A methionine in a loop of the target, a serine hydrolase from an unclassified Lactobacillus, lies at the heart of this site. The starting design, a 64-residue helical minibinder, lays its first helix across it.

Target sequence: MVDFEQELNKLQPDIDFQLYLNSSWGLHYEVNTDQMWATASLIKLGIAAYGQQLFSKQPNLLEQEVVLQPEDIVAGAGTLHLLSPRKYAIKDLLQLMLIQSDNTATNALLTTWGLKNINSWLKRNYPHVLLQRRLMTPPINGENLANANSLGQLLAASFENDDQYAQTVQLSLHQQMCHDRLVWPVEIGSYSQIKTYNKTGELLGYDHDAARFQLGNRWLDCVAMTKYGANERPQAINFLQNLGQLLCQILMQQSK

Starting binder: SDDLEESAYLMVKEYYQIYGKDSFEDLLDIIVDNFFKYIDEEDRDEVLEYIEDALEEIREEYEQ

The predicted pose of the binder on its target:
């Protein structure tokens, strides 16, 4: 039987990290989860959660169309900034934001729903998740910040509903295109029985992953945030992949 | 100001992750074109110097 705490202690890298772990069978573990770090793209889980509460009030939300504004179009993750059409359904933007981490789709949602509206809602419901800037813009009014505990609550919230909006979010997190952190052992075929849902985040000096591992009726949620210096990225990525291996082992060992 | 200098440093880090293989001049132009949309014209000379200094520092740190 694998002892998570003992095995985690063997993995600990020479870099700073936060770790949030929660499960359907009562395993819960936290390391340094109260520190407010740059979220990178994990902030997109908060934006998706805001949309869930809008959908409860607007059943046709996903079909509403948005015309991209020039200021929404930014570089970085995603492909939307390269495409010719400028008119998209909310469902399209939501899927691009989560599947590709698309920054243009994200900024279009921030324009449409209102960055201040989303942040006010986050302050009331997830007070340790701060949405303070549009993506790829100067953080003059502050960076997007969260701690791993609050991001874990946002991840779990994605699975609390079964309506059309929640299904779109869950499918998008399952179809995430970046698999090279926590979910890597499943991606390379070592644990084909496990279904994964994840959202990655990266900035220079930060690599994060928030993932649900599902095996039948059992699930294991992990948010891992890493912060590191210029030559330490390989250690961070190796830690996240090895942590993913440990999480898969623990999930596989649970009695049915 | 200190806020603008820190913002320039953080934005350079973000863009360097994406465009770090571009020449200094091309990367500088990309960052300046985007940053200047969010500041007053009177701050542009100051911010340009912050961006240049941050880009030199980050290239030295990550390309060594």
């Amino acid at each position: 039987m694998v002892d998570f705490e003992q095995e985690l202690n063997k993995l600990q890298p020479d870099i700073d990290f936060q770790l949030y772990l929660n499960s359907s069978w009562g395993l819960h573990y936290e390391v340094n989860t109260d520190q407010m770090w740059a979220t990178a793209s994990l902030i997109k889980l908060g934006i998706a959660a805001y949309g869930q509460q809008l959908f409860s009030k607007q059943p046709n939300l996903l079909e509403q169309e948005v015309v991209l504004q020039p200021e929404d179009i930014v570089a970085g993750a995603g492909t939307l900034h390269l495409l010719s059409p400028r008119k998209y359904a909310i469902k399209d933007l939501l899927q691009l934001m989560l599947i590709q981490s698309d920054n243009t789709a994200t900024n279009a949602l921030l324009t449409t729903w209102g960055l201040k509206n989303i942040n006010s809602w986050l302050k009331r419901n997830y007070p340790h998740v701060l949405l303070q800037r549009r993506l790829m813009t100067p953080p003059i009014n502050g960076e997007n910040l969260a701690n791993a505990n609050s991001l874990g609550q946002l991840l779990a919230a994605s699975f609390e509903n079964d309506d059309q909006y929640a299904q779109t979010v869950q499918l998008s997190l399952h179809q995430q295109m970046c698999h090279d952190r926590l979910v890597w052992p499943v991606e390379i075929g070592s644990y084909s029985q496990i279904k994964t849902y994840n959202k990655t985040g990266e900035l220079l000096g930060y690599d994060h992953d928030a993932a649900r591992f599902q095996l039948g009726n059992r699930w294991l949620d992990c948010v891992a945030m890493t912060k590191y210096g210029a030559n330490e990225r390989p250690q961070a990525i190796n830690f996240l992949q090895n942590l993913g291996q440990l999480l898969c082992q623990i999930l596989m060992q649970q009695s049915k | 100001s200190d806020d603008l200098e820190e913002s320039a440093y953080l934005m350079v880090k973000e863009y360097y992750q994406i465009y770090g293989k571009d020449s200094f001049e091309d990367l500088l132009d990309i960052i300046v074109d985007n940053f200047f949309k969010y500041i007053d014209e009177e701050d542009r000379d100051e911010v340009l110097e912050y961006i240049e200094d941050a880009l030199e520092e980050i290239r030295e740190e990550y390309e060594q």

Every structure and binding outcome here is computed, not measured. Substitutions are always in the binder, and each mutant is built on and compared with the baseline, the best design so far.

## Mutant 1

Problem: In helix 1, the binder's Leu10 touches target Pro139, its Glu14 forms a salt bridge with target Arg133, and its Tyr19 grazes target Ala75. Following L10K, E14K and Y19H, how does binding compare with the baseline?

Solution: It is predicted to be far worse, with no reliable pose. Lys14 may repel the target's arginine, though its effect is not isolated.

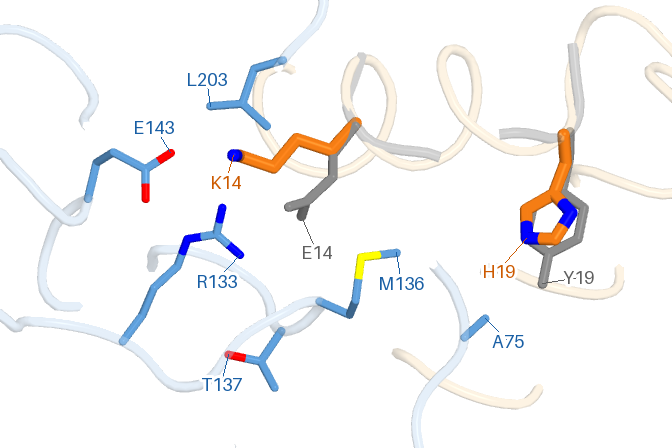
E14K and Y19H overlaid on the baseline's pose, with old side chains gray, new ones orange, and target residues, including Ala75 and Arg133, blue. The close-ups each come from a single predicted structure, whose polar contacts are dashed; the text counts only contacts that most of the models share.

## Mutant 2

Problem: Binder Tyr15 rests against target Met136 and hydrogen-bonds to its backbone, while binder Glu61, in helix 3, skims target Ala230. Do Y15I and E61F reduce affinity?

Solution: Yes, predicted affinity falls steeply, and no convincing complex forms. Isoleucine lacks tyrosine's reach and hydroxyl, a plausible cause, although E61F may contribute.

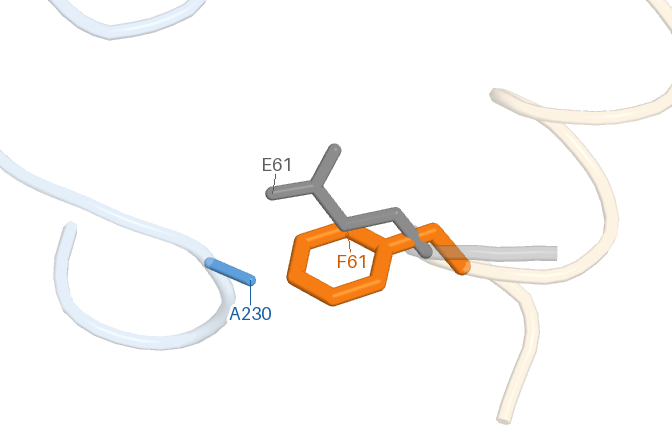
E61F beside target Ala230.

## Mutant 3

Problem: The binder's Lys13 touches target Leu204, its Ile18 target Gly76 and Met136, and its Tyr62 target Leu204 and Ala230. Would K13N, I18Q and Y62H keep, gain or lose binding?

Solution: A large loss is expected, and the binder's placement becomes uncertain. The replacements probably offer too little nonpolar surface to these hydrophobic partners.

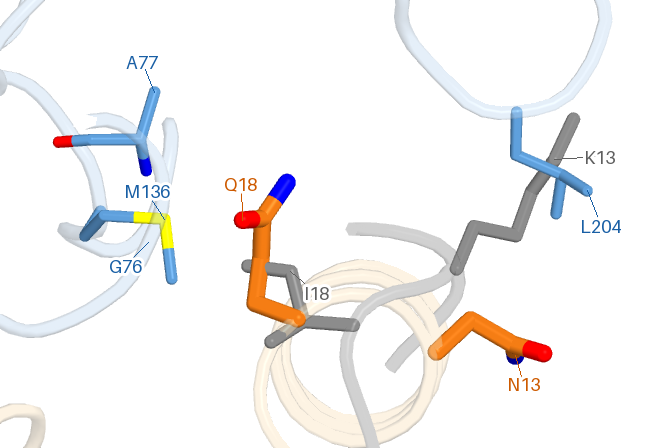
I18Q and K13N with target Gly76, Met136 and Leu204.

## Mutant 4

Problem: Binder Ser7 nestles against target Pro139 and Ile140, hydrogen-bonding to the proline's backbone, and binder Glu61 skims target Ala230. How does binding compare after S7Y and E61A?

Solution: Modelled binding is worse. Tyr7 bonds to the backbone of target Ile140 instead, Ala61 stays marginal, and binder Tyr15 loses its bond to target Met136. The bulky ring may shift helix 1.

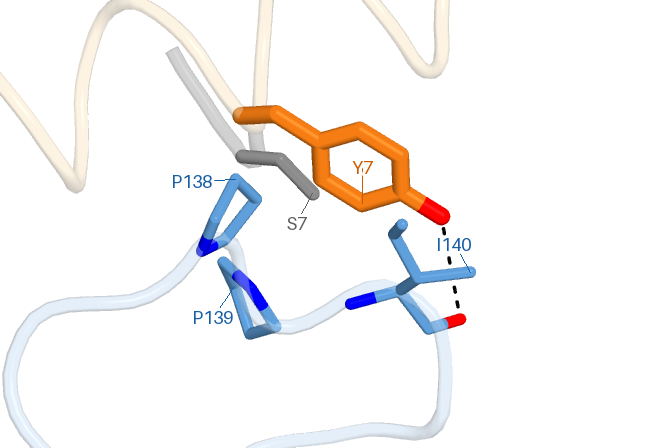
S7Y with target Pro138, Pro139 and Ile140.

## Mutant 5

Problem: Binder Ser7 meets target Pro139 and Ile140, while binder Lys13 and Tyr62 share target Leu204. Do S7E, K13L and Y62W lower affinity?

Solution: Yes, computed affinity drops sharply, leaving no dependable pose. Glutamate may fit poorly against the nonpolar loop residues, but any of the three could be responsible.

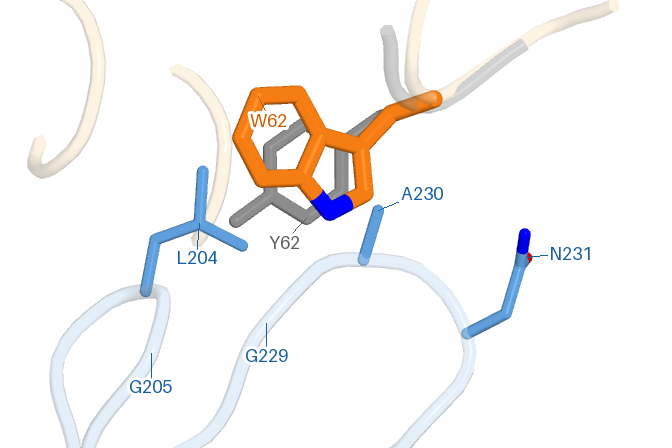
Y62W near target Leu204, Gly205 and Ala230.

## Mutant 6

Problem: Binder Met11 leans on target Pro138, and binder Tyr62 on target Leu204 and Ala230. Should we expect M11L and Y62W to keep, gain or lose binding?

Solution: A gain is predicted, and both enter the baseline. Leu11 adds contact with target Thr137, Trp62 extends to target Gly205 and Gly229, and binder Asn34 gains a hydrogen bond to the backbone of target Met136. Fuller packing is the likely benefit.

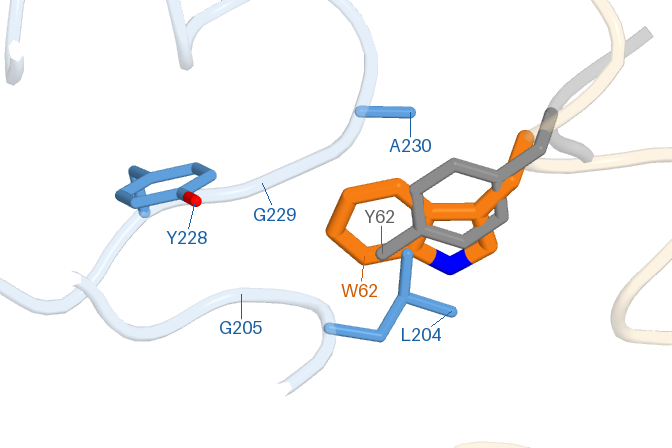
Y62W among target Leu204, Gly205, Tyr228, Gly229 and Ala230.

## Mutant 7

Problem: Neither Ser1, at the binder's tip, nor Tyr9, in its first helix, makes lasting contact with the target. Following S1N and Y9E, how does the binder compare?

Solution: It is predicted to bind worse. Neither new residue engages the target, and binder Gln64 even gains a hydrogen bond to target Asn231. The contacts do not explain this loss.

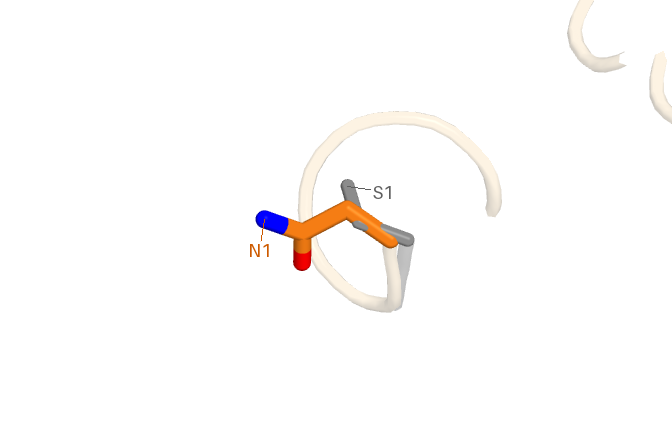
S1N, with no target residue close enough to draw.

## Mutant 8

Problem: Binder Ser7 now hydrogen-bonds to the backbone of target Pro139 and Ile140, and binder Trp62 covers the patch around target Leu204 and Ala230. Do S7A and W62Y reduce affinity?

Solution: No, predicted affinity holds about steady, and the baseline stays. Ala7 keeps the packing without the bonds, while Tyr62 gives up the target's glycines. This hints, without proof, that M11L matters more to the earlier gain.

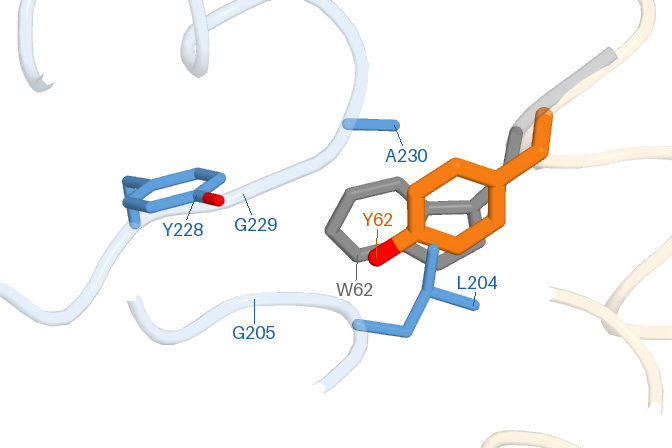
W62Y with target Leu204, Gly205, Gly229 and Ala230.

## Mutant 9

Problem: The binder's Leu4 brushes target Ile140, its Lys13 bonds to the backbone of target Leu204, and its Glu14 pairs with target Arg133. Will L4G, K13Y and E14I keep, gain or lose binding?

Solution: The expected loss is large, with no credible bound arrangement. Isoleucine cannot form the salt bridge and glycine may loosen the helix, so several causes are plausible.

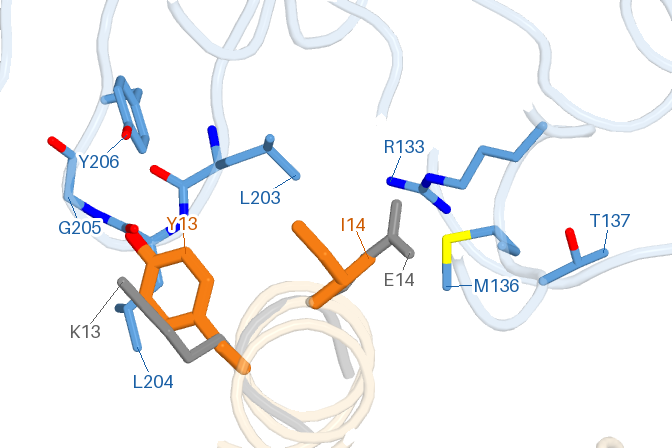
E14I and K13Y overlaid on the baseline's pose, near target Arg133 and Leu204.

## Mutant 10

Problem: Binder Ser7 and Leu11 line the target loop from Thr137 to Ile140, and binder Glu61 grazes target Ala230. How does binding compare following S7K, L11F and E61K?

Solution: It is computed to be worse. The new residues keep the same neighbours, but hydrogen bonds vanish between position 7 and target Pro139, and between binder Asn34 and target Met136. Larger side chains may crowd the loop.

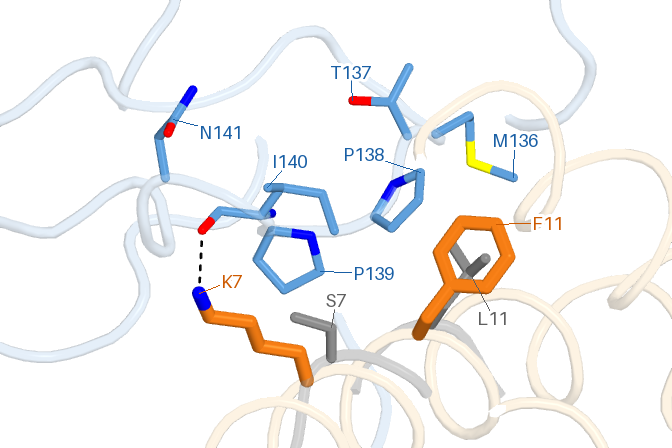
S7K and L11F along target Thr137, Pro138, Pro139 and Ile140.

## Mutant 11

Problem: Binder Ser7 sits against target Pro139 and Ile140, and binder Phe35, in helix 2, against target Pro138 and Ile140. Do S7W and F35E weaken affinity?

Solution: Yes, modelled affinity plunges, and no trustworthy pose emerges. Bulk at position 7 and a charge replacing a nonpolar ring could each spoil the fit.

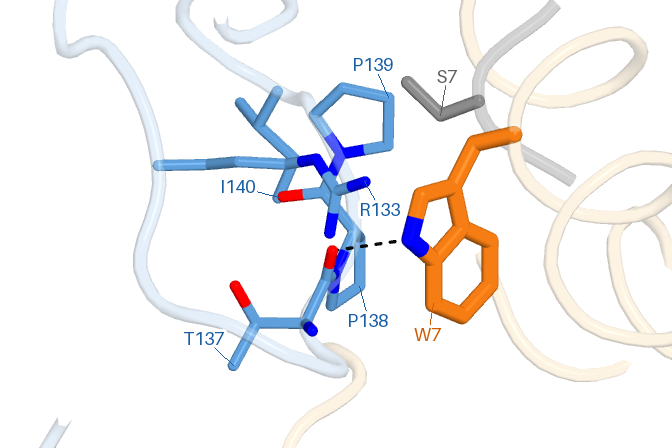
S7W beside target Pro138, Pro139 and Ile140.

## Mutant 12

Problem: Binder Leu10 contacts target Pro139, and binder Leu11 contacts target Thr137 and Pro138. Is binding kept, gained or lost with L10I and L11R?

Solution: A heavy loss is predicted, and the binder cannot be placed reliably. Arginine probably brings charge into a largely nonpolar contact, and isoleucine's branching may also fit poorly.

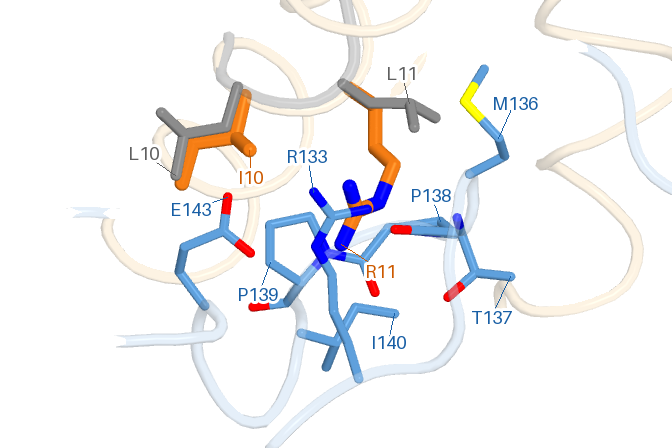
L11R and L10I overlaid on the baseline's pose, near target Thr137, Pro138 and Pro139.

## Mutant 13

Problem: The binder's Ser7 bonds to the target backbone at Pro139 and Ile140, its Lys13 does so at Leu204, and its Tyr19 rests on target Ala75. After S7A, K13E and Y19R, how does binding compare?

Solution: Predicted binding is comparable, so the baseline stands. Ala7 and Glu13 keep their packing without the bonds, Arg19 makes no lasting contact, and binder Tyr15 and Ile18 lose interactions with target Met136. Positive charge at position 13 appears dispensable.

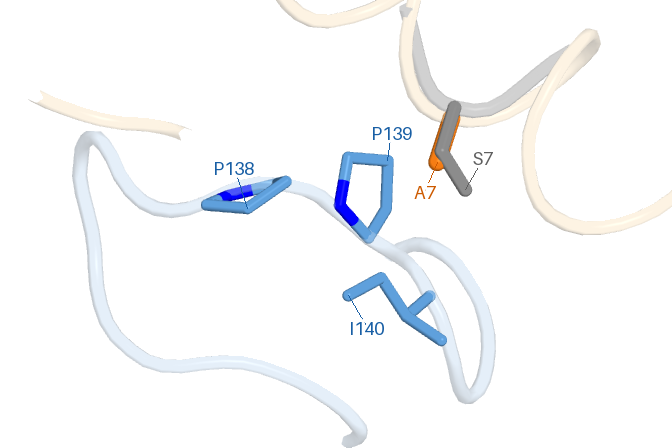
S7A with target Pro138, Pro139 and Ile140.

## Mutant 14

Problem: The binder's Ser7 meets target Pro139 and Ile140, its Ile18 meets target Gly76 and Met136, and its Arg59, in helix 3, has no regular target partner. Do S7A, I18V and R59K reduce affinity?

Solution: No, computed affinity is about level, and none is carried forward. Ala7 still packs, Val18 reaches only target Gly76, and Lys59 stays unengaged. A smaller hydrophobic residue seems adequate at position 18.

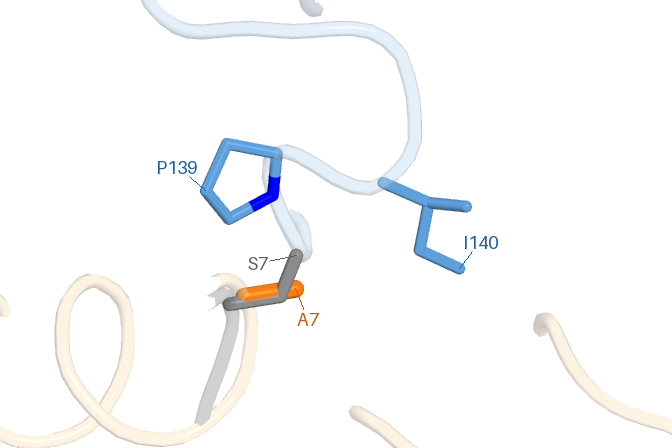
S7A next to target Pro139 and Ile140.

## Mutant 15

Problem: The binder's Asp3 has no stable target contact, its Glu14 pairs with target Arg133, and its Gln17 hydrogen-bonds to target Glu202. Would D3R, E14D and Q17M keep, gain or lose binding?

Solution: They are expected to gain binding, and all join the baseline. Arg3 reaches target Ile140, Asp14 preserves the salt bridge, and Met17 trades the hydrogen bond for packing along target Glu202, Leu203 and Leu204. Binder Ile18 adds target Ala75, although binder Asn34 loses its bond. Broader packing may explain the gain, but no substitution is isolated.

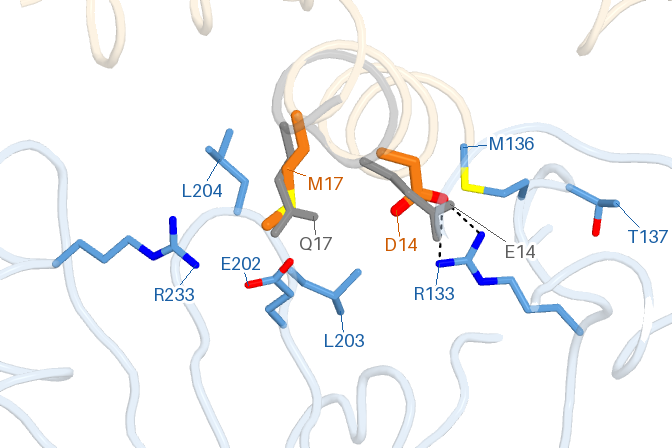
Q17M and E14D with target Arg133, Glu202, Leu203 and Leu204.

## What the target wants

Mutant 15 is the best design overall. It carries D3R, M11L, E14D, Q17M and Y62W, and is predicted to bind better than the start, with a confidently modelled interface.

Final binder: SDRLEESAYLLVKDYYMIYGKDSFEDLLDIIVDNFFKYIDEEDRDEVLEYIEDALEEIREEWEQ

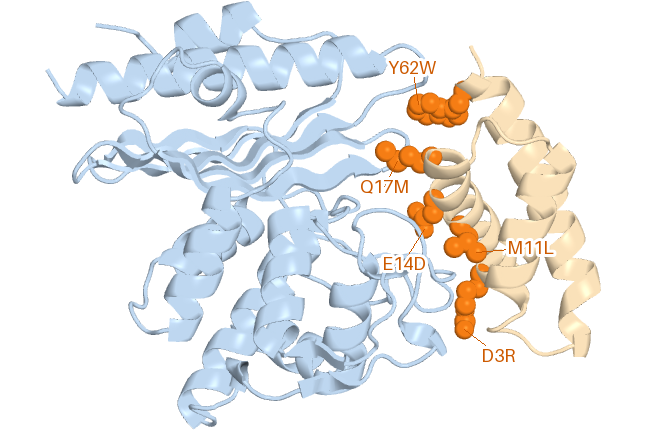
The final complex, with the target pale blue, the binder pale orange, and side chains that differ from the start as orange spheres.

The predictions favor an acidic side chain at binder position 14, facing target Arg133, amid largely nonpolar packing. Along the target loop from Met136 to Ile140, they favor binder leucines at 10 and 11, tyrosine at 15, phenylalanine at 35, and a small serine or alanine at 7. Isoleucine or valine suits position 18. Around target Leu204, the preferred design offers methionine at 17 and tryptophan at 62, where tyrosine also appears adequate.

The predictions disfavor mutants that remove the acid at 14, enlarge position 7, put charge at 11 or 35, or replace the tyrosine at 15. Because the substitutions come in groups, each of these preferences remains an inference.